The target is subunit IIA of the PTS glucose transporter from Sporomusaceae bacterium SG130, or possibly one domain of it. Its binding site is a largely hydrophobic patch of strands, loops and short helices, edged with acidic residues and histidines.

Target sequence: MFGLFSKKSQLLAPLDGSVIAIDQVPDAVFAQKTVGDGAAIADVTGDLVCAPADGSLEMVFHTNHAFVVKTTDELEVLVHIGINTVELKGQGFERLVEPGTAVKAGQPIIRIDRSVILGAGLSLVTPVVITNGALLSSLEAAVGKTVKAGQDMLLSYKQK

Starting binder, a nanobody: QVQLVESGGGLVRTGGSLRLSCAASGSYVLIHYAKWYRQAPGLQREWIATIRLSGSVSYASSVEGRFTGSRENEETVYLYLNNLEPEDTAVYYCEVLLFFTRKTYWGQGTQVTVSS

This is the structural model for those sequences.
């Protein structure tokens, strides 16, 4: 017969770049884990921001700079594109998927114009945070790795 | 600082309609859920509706079919009051759980008065 390999559950990187620890985000709300634990994407090189997992797109901020996916195993995952990017009032962000729809891991959700965001003097560092982390027994981030959106693991986790 | 503002109440005739709003402001605002309540003089506060993060809405049986809740965006929710009757006269309150603070907040209430 065959053997079964146990796999940790994963959240995929939503954006091309490098993985940094959440406490290195240049915004205390994220760095101090007030919103929850996770990681961030720095040195952003891509223009598509993708769903980190299969689930439902629960919320997209009206300025399109952040969104929440509820995963099929009930995690609430916030993807917040850049820092203070609400100040752009939607400039440089294009919504590709409306909230209330099912999404698949790697599906593009938001398209960004990096030149608009950087031209405004804002950081592209993108926190990815699990807001209901009390459900987790472990969480590990791929800190130091270079990742491609929708392809590479950002976070691995086990539920309690 | 977080501020929560209810508005949209007023005086309306039987059969009329109003739209109530509940808006949060401040840094990092996302209404995780909002609950609408009402309180008539001398009565206990009555739950009316819950508007969730997804925008889905649950209603108390006393208002289902006449009232409609909706989410405008991360900062604002509405309650549409249709086919109003004098027994709908009350102060209407919203209670919100804010995503980034994990705390609940109440508005000061908005008066709805339905005349015959």
């Amino acid at each position: 017969m065959f053997g079964l390999f146990s796999k940790k559950s994963q959240l995929l990187a939503p954006l091309d770049g490098s993985v940094i620890a959440i406490d290195q985000v240049p915004d205390a709300v994220f760095a101090q884990k007030t919103v929850g634990d996770g990681a961030a994407i720095a040195d952003v090189t891509g223009d598509l921001v993708c769903a980190p997992a299969d689930g439902s797109l629960e919320m997209v901020f009206h300025t399109n700079h952040a969104f929440v996916v509820k995963t099929t195993d009930e995690l609430e995952v916030l993807v917040h594109i850049g820092i203070n990017t609400v100040e752009l009032k939607g400039q440089g962000f294009e919504r590709l998927v409306e909230p209330g729809t099912a999404v698949k891991a790697g599906q593009p959700i938001i398209r960004i114009d990096r030149s608009v965001i950087l031209g405004a003097g804002l950081s592209l560092v993108t926190p990815v945070v699990i807001t209901n982390g009390a459900l987790l027994s472990s969480l590990e981030a791929a800190v130091g790795k270079t990742v491609k959106a929708g392809q590479d693991m950002l976070l691995s986790y086990k539920q309690k | 600082q977080v501020q929560l503002v209810e508005s949209g109440g007023g005086l309306v005739r039987t059969g009329g309609s109003l739209r109530l709003s509940c808006a949060a402001s401040g840094s990092y605002v996302l209404i995780h859920y909002a609950k609408w309540y009402r309180q008539a003089p001398g009565l206990q506060r009555e739950w009316i509706a819950t508007i969730r993060l997804s925008g889905s809405v649950s209603y108390a049986s006393s208002v289902e079919g006449r009232f409609t809740g909706s989410r405008e965006n991360e900062e604002t929710v509405y309650l549409y009051l249709n086919n109003l009757e004098p027994e709908d006269t009350a102060v209407y309150y919203c209670e919100v759980l804010l995503f980034f603070t994990r705390k609940t907040y109440w508005g000061q209430g908005t008066q709805v008065t339905v005349s015959s």

Numbering runs sequentially along each chain and follows no antibody scheme. All structures and binding outcomes here are computed, not measured.

## Trial 1: F100E

The binder's F100, in CDR3, rests against target V35, F61 and L78. It would seem from the prediction that F100E leaves affinity much lower. The glutamate only grazes target V29, T34 and V35, and binder F99 loses target V68. A charge is probably a poor replacement for a ring among these nonpolar side chains.

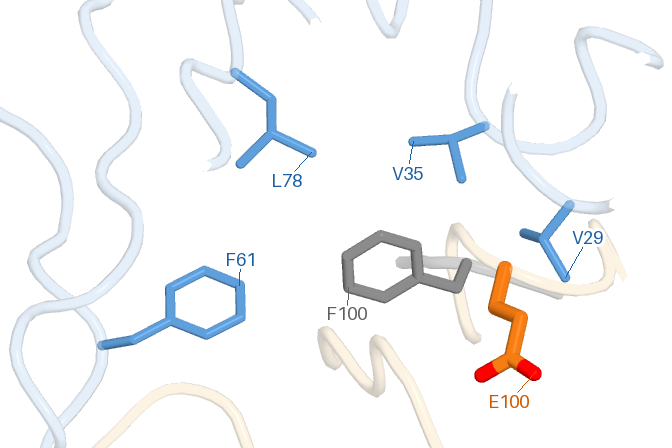
F100E near target V29, V35, F61 and L78, with the old side chain gray, the new one orange and target residues blue. Each close-up shows one of several predicted models, with close polar atoms joined by dashes; some don't hold up in repeat predictions, and the text doesn't count them.

## Trial 2: L53W

In CDR2, L53 lies against target E58 and M59. The predicted effect of L53W on binding is negative. Tryptophan reaches target M59, V68 and E76, but binder H32 loses its hydrogen bond to E76 and binder F99 loses V68. The large ring appears to displace its neighbors.

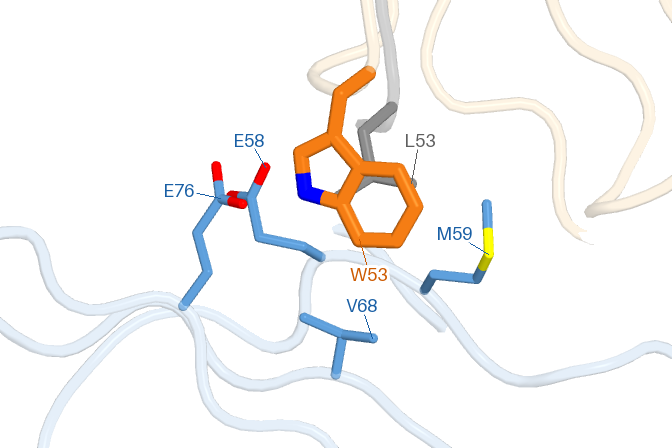
L53W with target E58, M59, V68 and E76.

## Trial 3: L30I and S54T

L30, in CDR1, contacts target M59 and F61, while S54, in CDR2, just brushes target E58. The L30I/S54T form is predicted to grip the target far less tightly. No reliable pose emerges. Both new residues branch at the beta carbon, which may strain the loops, but their effects cannot be separated.

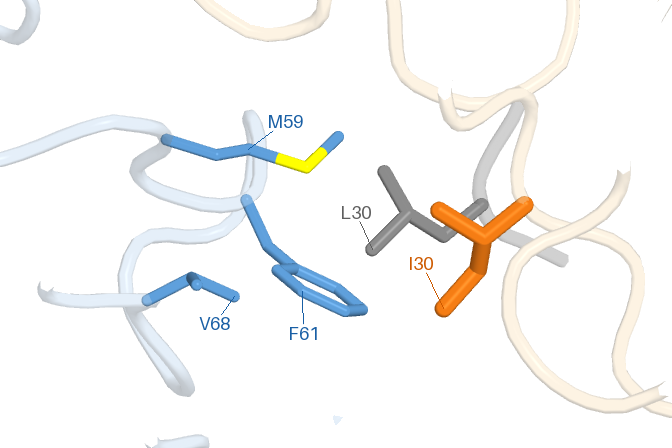
L30I with target M59, F61 and V68.

## Trial 4: F99Y

F99, in CDR3, sits against target V68 and T131. Following F99Y, the target is expected to be bound worse than by the best design so far. Tyrosine hydrogen-bonds to target E76 and T131 but gives up V68, and binder R71 loses target M59. The new bonds may not repay the cost of stripping water from a hydroxyl and disturbing the packing.

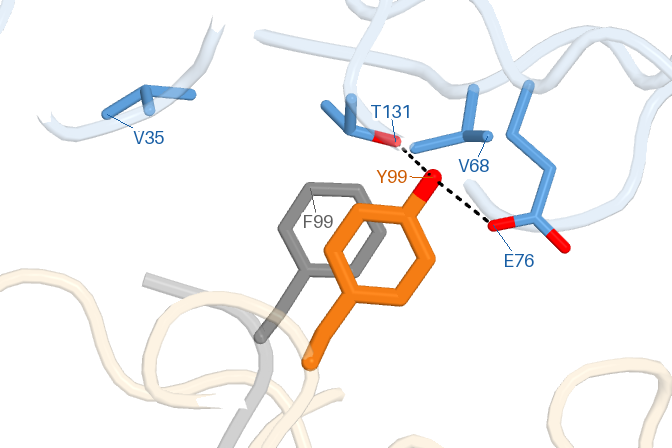
F99Y with target V35, V68, E76 and T131.

## Trial 5: Y28M and F100L

Y28, in CDR1, hydrogen-bonds to target D27 and also touches V29, F30 and H80; binder F100 covers target V35, F61 and L78. Together, Y28M and F100L would seem to lower predicted affinity. Methionine retains only target F30, and leucine only V35. Both positions lose contact, so either could be responsible.

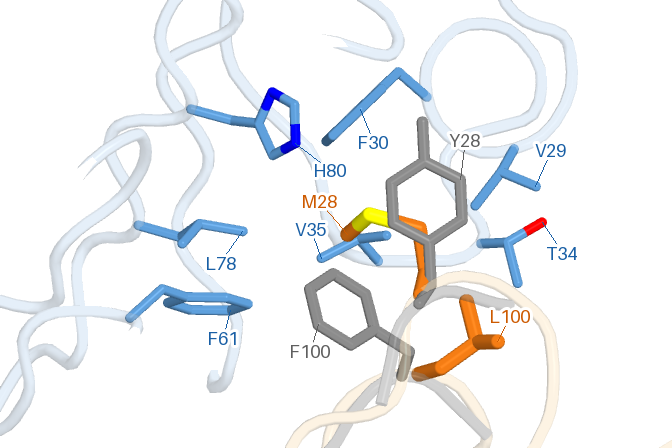
Y28M and F100L with target V29, F30, V35, F61, L78 and H80.

## Trial 6: F99Y and F100P

These adjacent phenylalanines span target V68, T131, V35, F61 and L78. The computed effect of F99Y with F100P is strongly negative. The model finds no dependable placement. Since F99Y alone costs less, proline probably adds to the damage by removing a ring and constraining the CDR3 backbone.

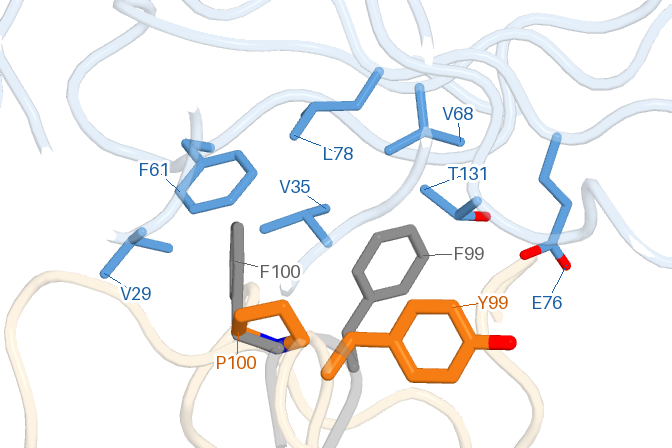
F99Y and F100P, laid onto the earlier design's pose, with target V35, F61, V68, L78 and T131.

## Trial 7: R52S and V57T

Neither R52 nor V57, both in CDR2, has a persistent contact with the target. The R52S/V57T form is predicted to grip more tightly, and becomes the best design so far. Serine and threonine make no steady contact either, so the contacts do not explain the gain, though an influence on loop shape is possible.

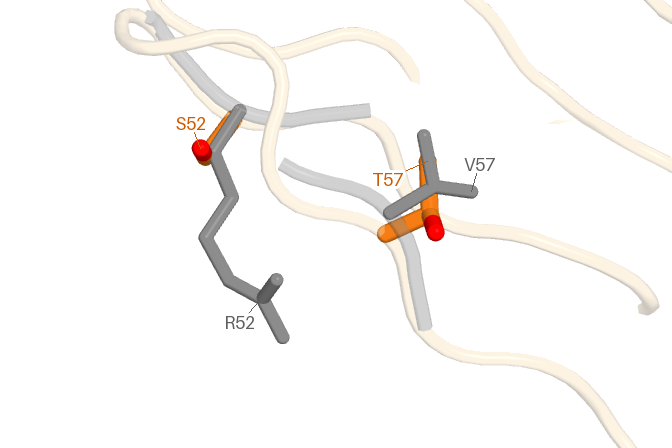
R52S and V57T, with no target residue close enough to draw.

## Trial 8: L53I and S54R

Binder L53 contacts target E58 and M59, and binder S54 skims E58. Following L53I and S54R, binding is expected to be worse than for the best design so far. Arginine forms a salt bridge with E58, but isoleucine keeps only M59, and binder F100 loses a contact with target F30. A salt bridge at the rim may be worth less than the packing surrendered.

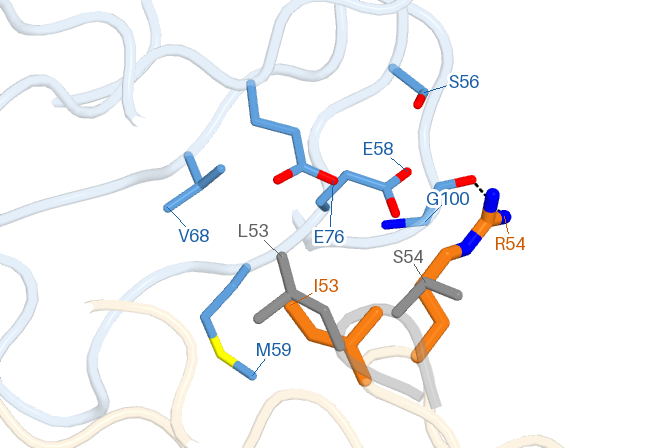
L53I and S54R with target E58, M59, V68 and E76.

## Trial 9: Y28F and S54H

The binder's Y28 hydrogen-bonds to target D27, and its S54 hardly reaches target E58. It would seem that Y28F with S54H leaves modelled affinity lower. Phenylalanine meets target F30, V35 and H80, histidine leans on E58, and binder R102 gains a salt bridge with target E76. However, the Y28–D27 and H32–E76 hydrogen bonds disappear, which may outweigh those additions.

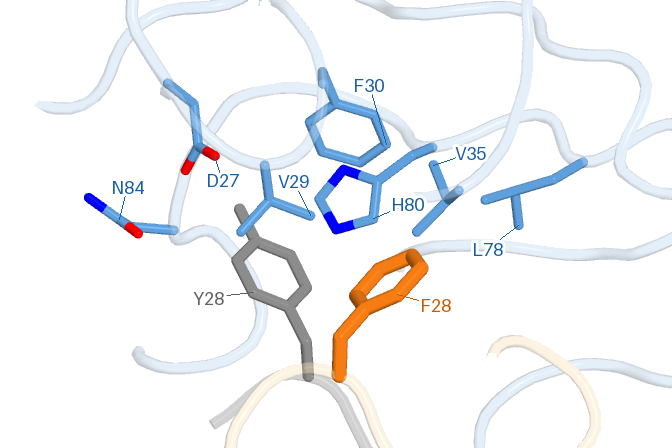
Y28F with target D27, F30, V35 and H80.

## Trial 10: L53Y and F100R

L53 adjoins target E58 and M59, while F100 now touches target F30, V35, F61 and L78. The predicted effect of L53Y with F100R is strongly negative. The complex has no trustworthy pose. A ring at 53 and a charge at 100 each echo an earlier setback, so both may contribute.

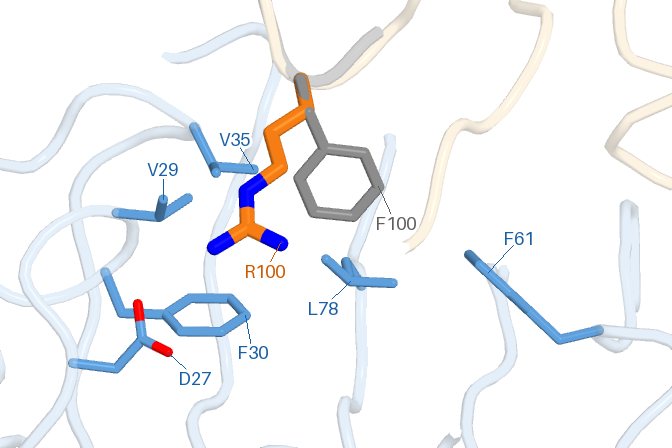
F100R, laid onto the earlier design's pose, with target F30, V35, F61 and L78.

## Trial 11: Y28R and R102M

Y28 lies against target D27, V29, F30 and H80, and R102, in CDR3, grazes target T34. The Y28R/R102M form is computed to grip far less tightly. The new arginine pairs with D27 and methionine rests on T34, but the tyrosine's packing is gone. Binder H32 and L53 also lose their hold on target E76, E58 and M59, suggesting a wider shift in the interface.

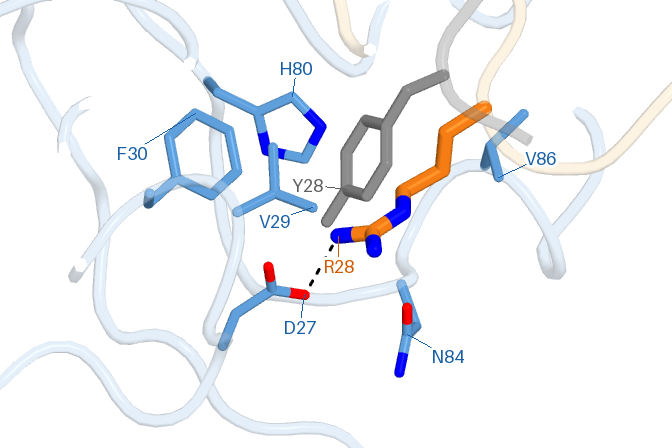
Y28R with target D27, V29, F30 and H80.

## Trial 12: L53S

The binder's L53 leans on target E58 and M59. Following L53S, the target is expected to be bound far worse than by the best design so far. Serine scarcely reaches M59, binder R71 and E74 lose it too, and the H32–E76 hydrogen bond breaks. Leucine seems to support a whole cluster of contacts around the target methionine.

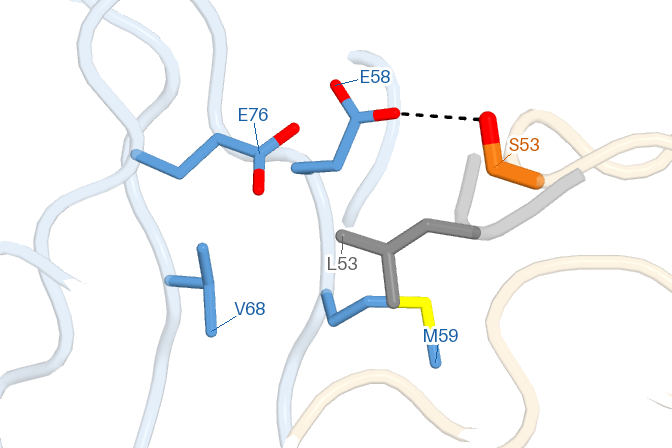
L53S with target E58, M59, V68 and E76.

## Trial 13: V29T

The binder's V29, in CDR1, has only a glancing contact with target F61. V29T would seem to leave predicted affinity much lower. Threonine has no lasting target contact, binder L53 loses target E58, and binder N73 loses target H62. Because valine and threonine are similar in shape, the loop may need nonpolar support here.

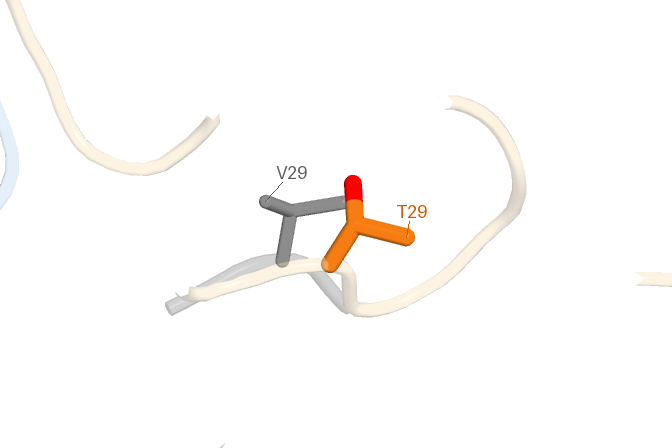
V29T, with no target residue close enough to draw.

## Trial 14: Y28E and V29I

Binder Y28 engages target D27, V29, F30 and H80, while binder V29 brushes target F61. The predicted effect of Y28E with V29I is positive, and both are carried forward. Glutamate hydrogen-bonds to target H65 and H80 and lies against V86; isoleucine still only brushes F61, and binder N73 loses target H62. A carboxylate suits histidines, which can donate hydrogen bonds, but isoleucine may also steady the loop, so the credit cannot be assigned.

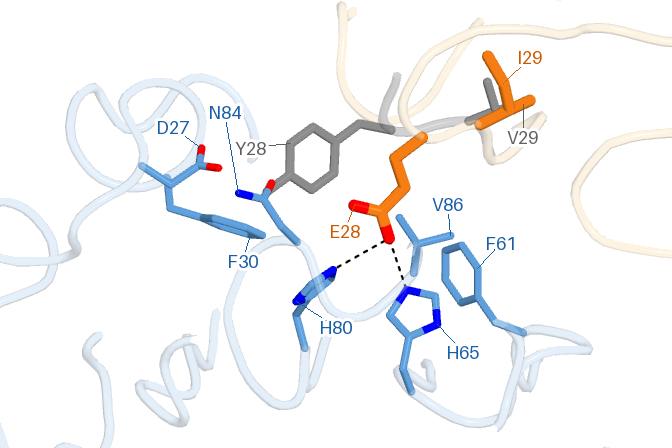
Y28E and V29I with target F61, H65, H80 and V86.

## Trial 15: L30M and F99W

L30 contacts target M59 and F61, and F99 now sits on target V35, L78 and T131. The L30M/F99W form is predicted to grip less tightly. Both new residues keep those partners and add target V68, which binder L53 loses. They may be crowding a space that is already adequately filled.

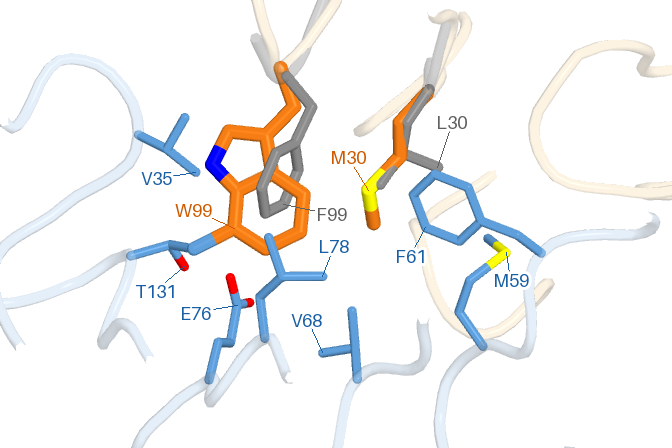
L30M and F99W with target V35, M59, F61, V68, L78 and T131.

## Trial 16: S27L and L30W

In CDR1, S27 skims target V86 and L30 rests on target M59 and F61. Following S27L and L30W, binding is expected to be far worse than for the best design so far. The new leucine makes no steady contact. Tryptophan extends to target A66, F67, V68 and L78, while binder F100 loses F61. Its bulk may dislodge a useful neighbor, although S27L could share the blame.

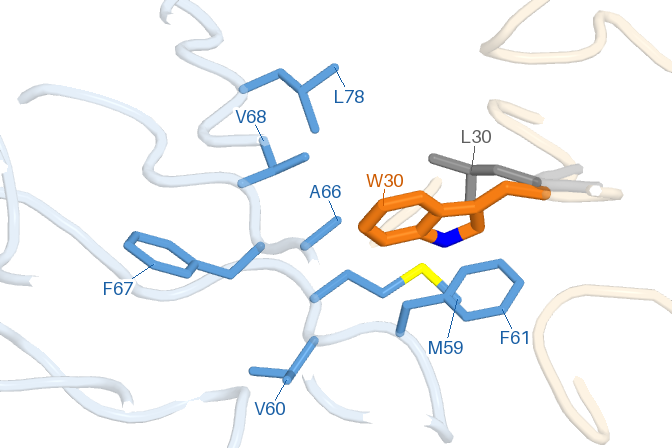
L30W with target M59, F61, A66, F67, V68 and L78.

## Trial 17: F99L

The binder's F99 contacts target V35, L78 and T131. It would seem that F99L leaves computed affinity higher, and the substitution is kept. Leucine retains V35 and T131, though both it and binder F100 lose L78. Elsewhere, binder E28 reaches target F61, N73 regains target H62, and R102 hydrogen-bonds to the backbone of target T34. A smaller nonpolar residue plausibly lets the surrounding loops settle closer.

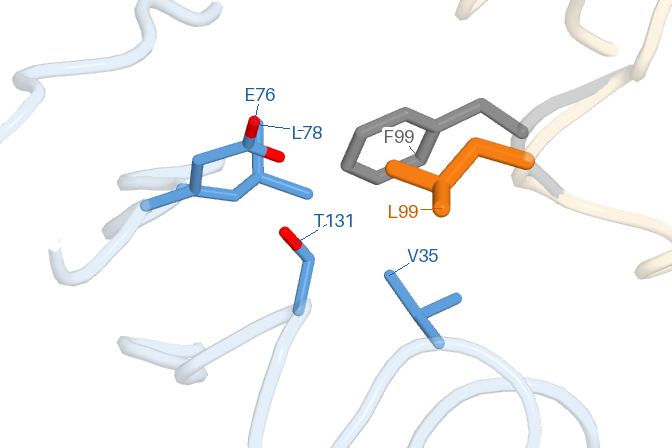
F99L with target V35, E76, L78 and T131.

## Trial 18: L53W and F100L

L53 now touches target M59 and V68, and F100 touches target F30, V35, F61 and H80. The predicted effect of L53W with F100L is strongly negative. Tryptophan trades M59 for target E76, again at the expense of binder H32's hydrogen bond, and leucine keeps only V35. Crowding at one position probably combines with underfilling at the other.

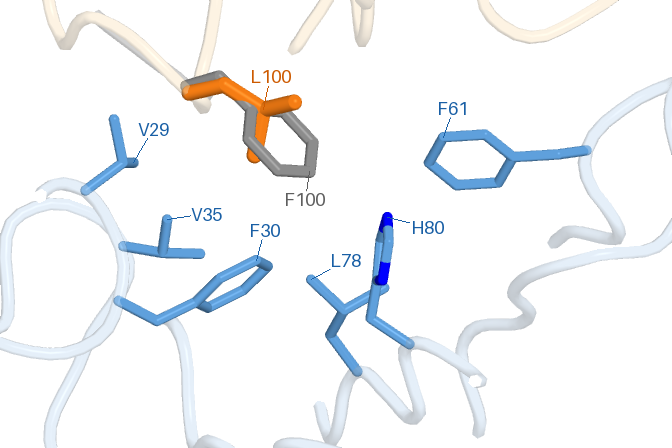
F100L with target F30, V35, F61 and H80.

## What the target wants

The best design overall comes from trial 17 and carries Y28E, V29I, R52S, V57T and F99L. It is predicted to bind far better than the starting nanobody, with a confidently modelled interface.

Final sequence: QVQLVESGGGLVRTGGSLRLSCAASGSEILIHYAKWYRQAPGLQREWIATISLSGSTSYASSVEGRFTGSRENEETVYLYLNNLEPEDTAVYYCEVLLLFTRKTYWGQGTQVTVSS

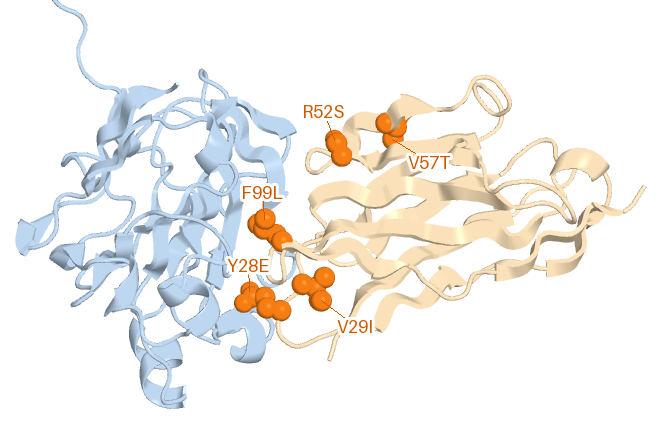
The final complex, with the target pale blue, the binder pale orange and side chains that differ from the start as orange spheres.

The predictions favor a hydrophobic center with carefully sized side chains. On the binder, that means phenylalanine at 100 against target F30, V35, F61 and H80, leucine at 99 against V35 and T131, leucine at 53 against M59 and V68, and leucine at 30 against M59 and F61, although position 30 was only varied alongside others.

Around this center, they favor glutamate at binder 28, facing target H65 and H80, together with isoleucine at 29, and the small polar pair S52 and T57 away from the interface. The best design also keeps hydrogen bonds from binder H32 to target E76, from framework E74 to target H62, and from R102 to the backbone of target T34, V35 and T131.

They disfavor charge or a smaller residue at binder 100, a polar residue at 29, serine at 53, and large rings at 30, 53 or 99. Added contacts and salt bridges are no guarantee of better predicted binding when they come at the expense of existing packing or the H32–E76 hydrogen bond.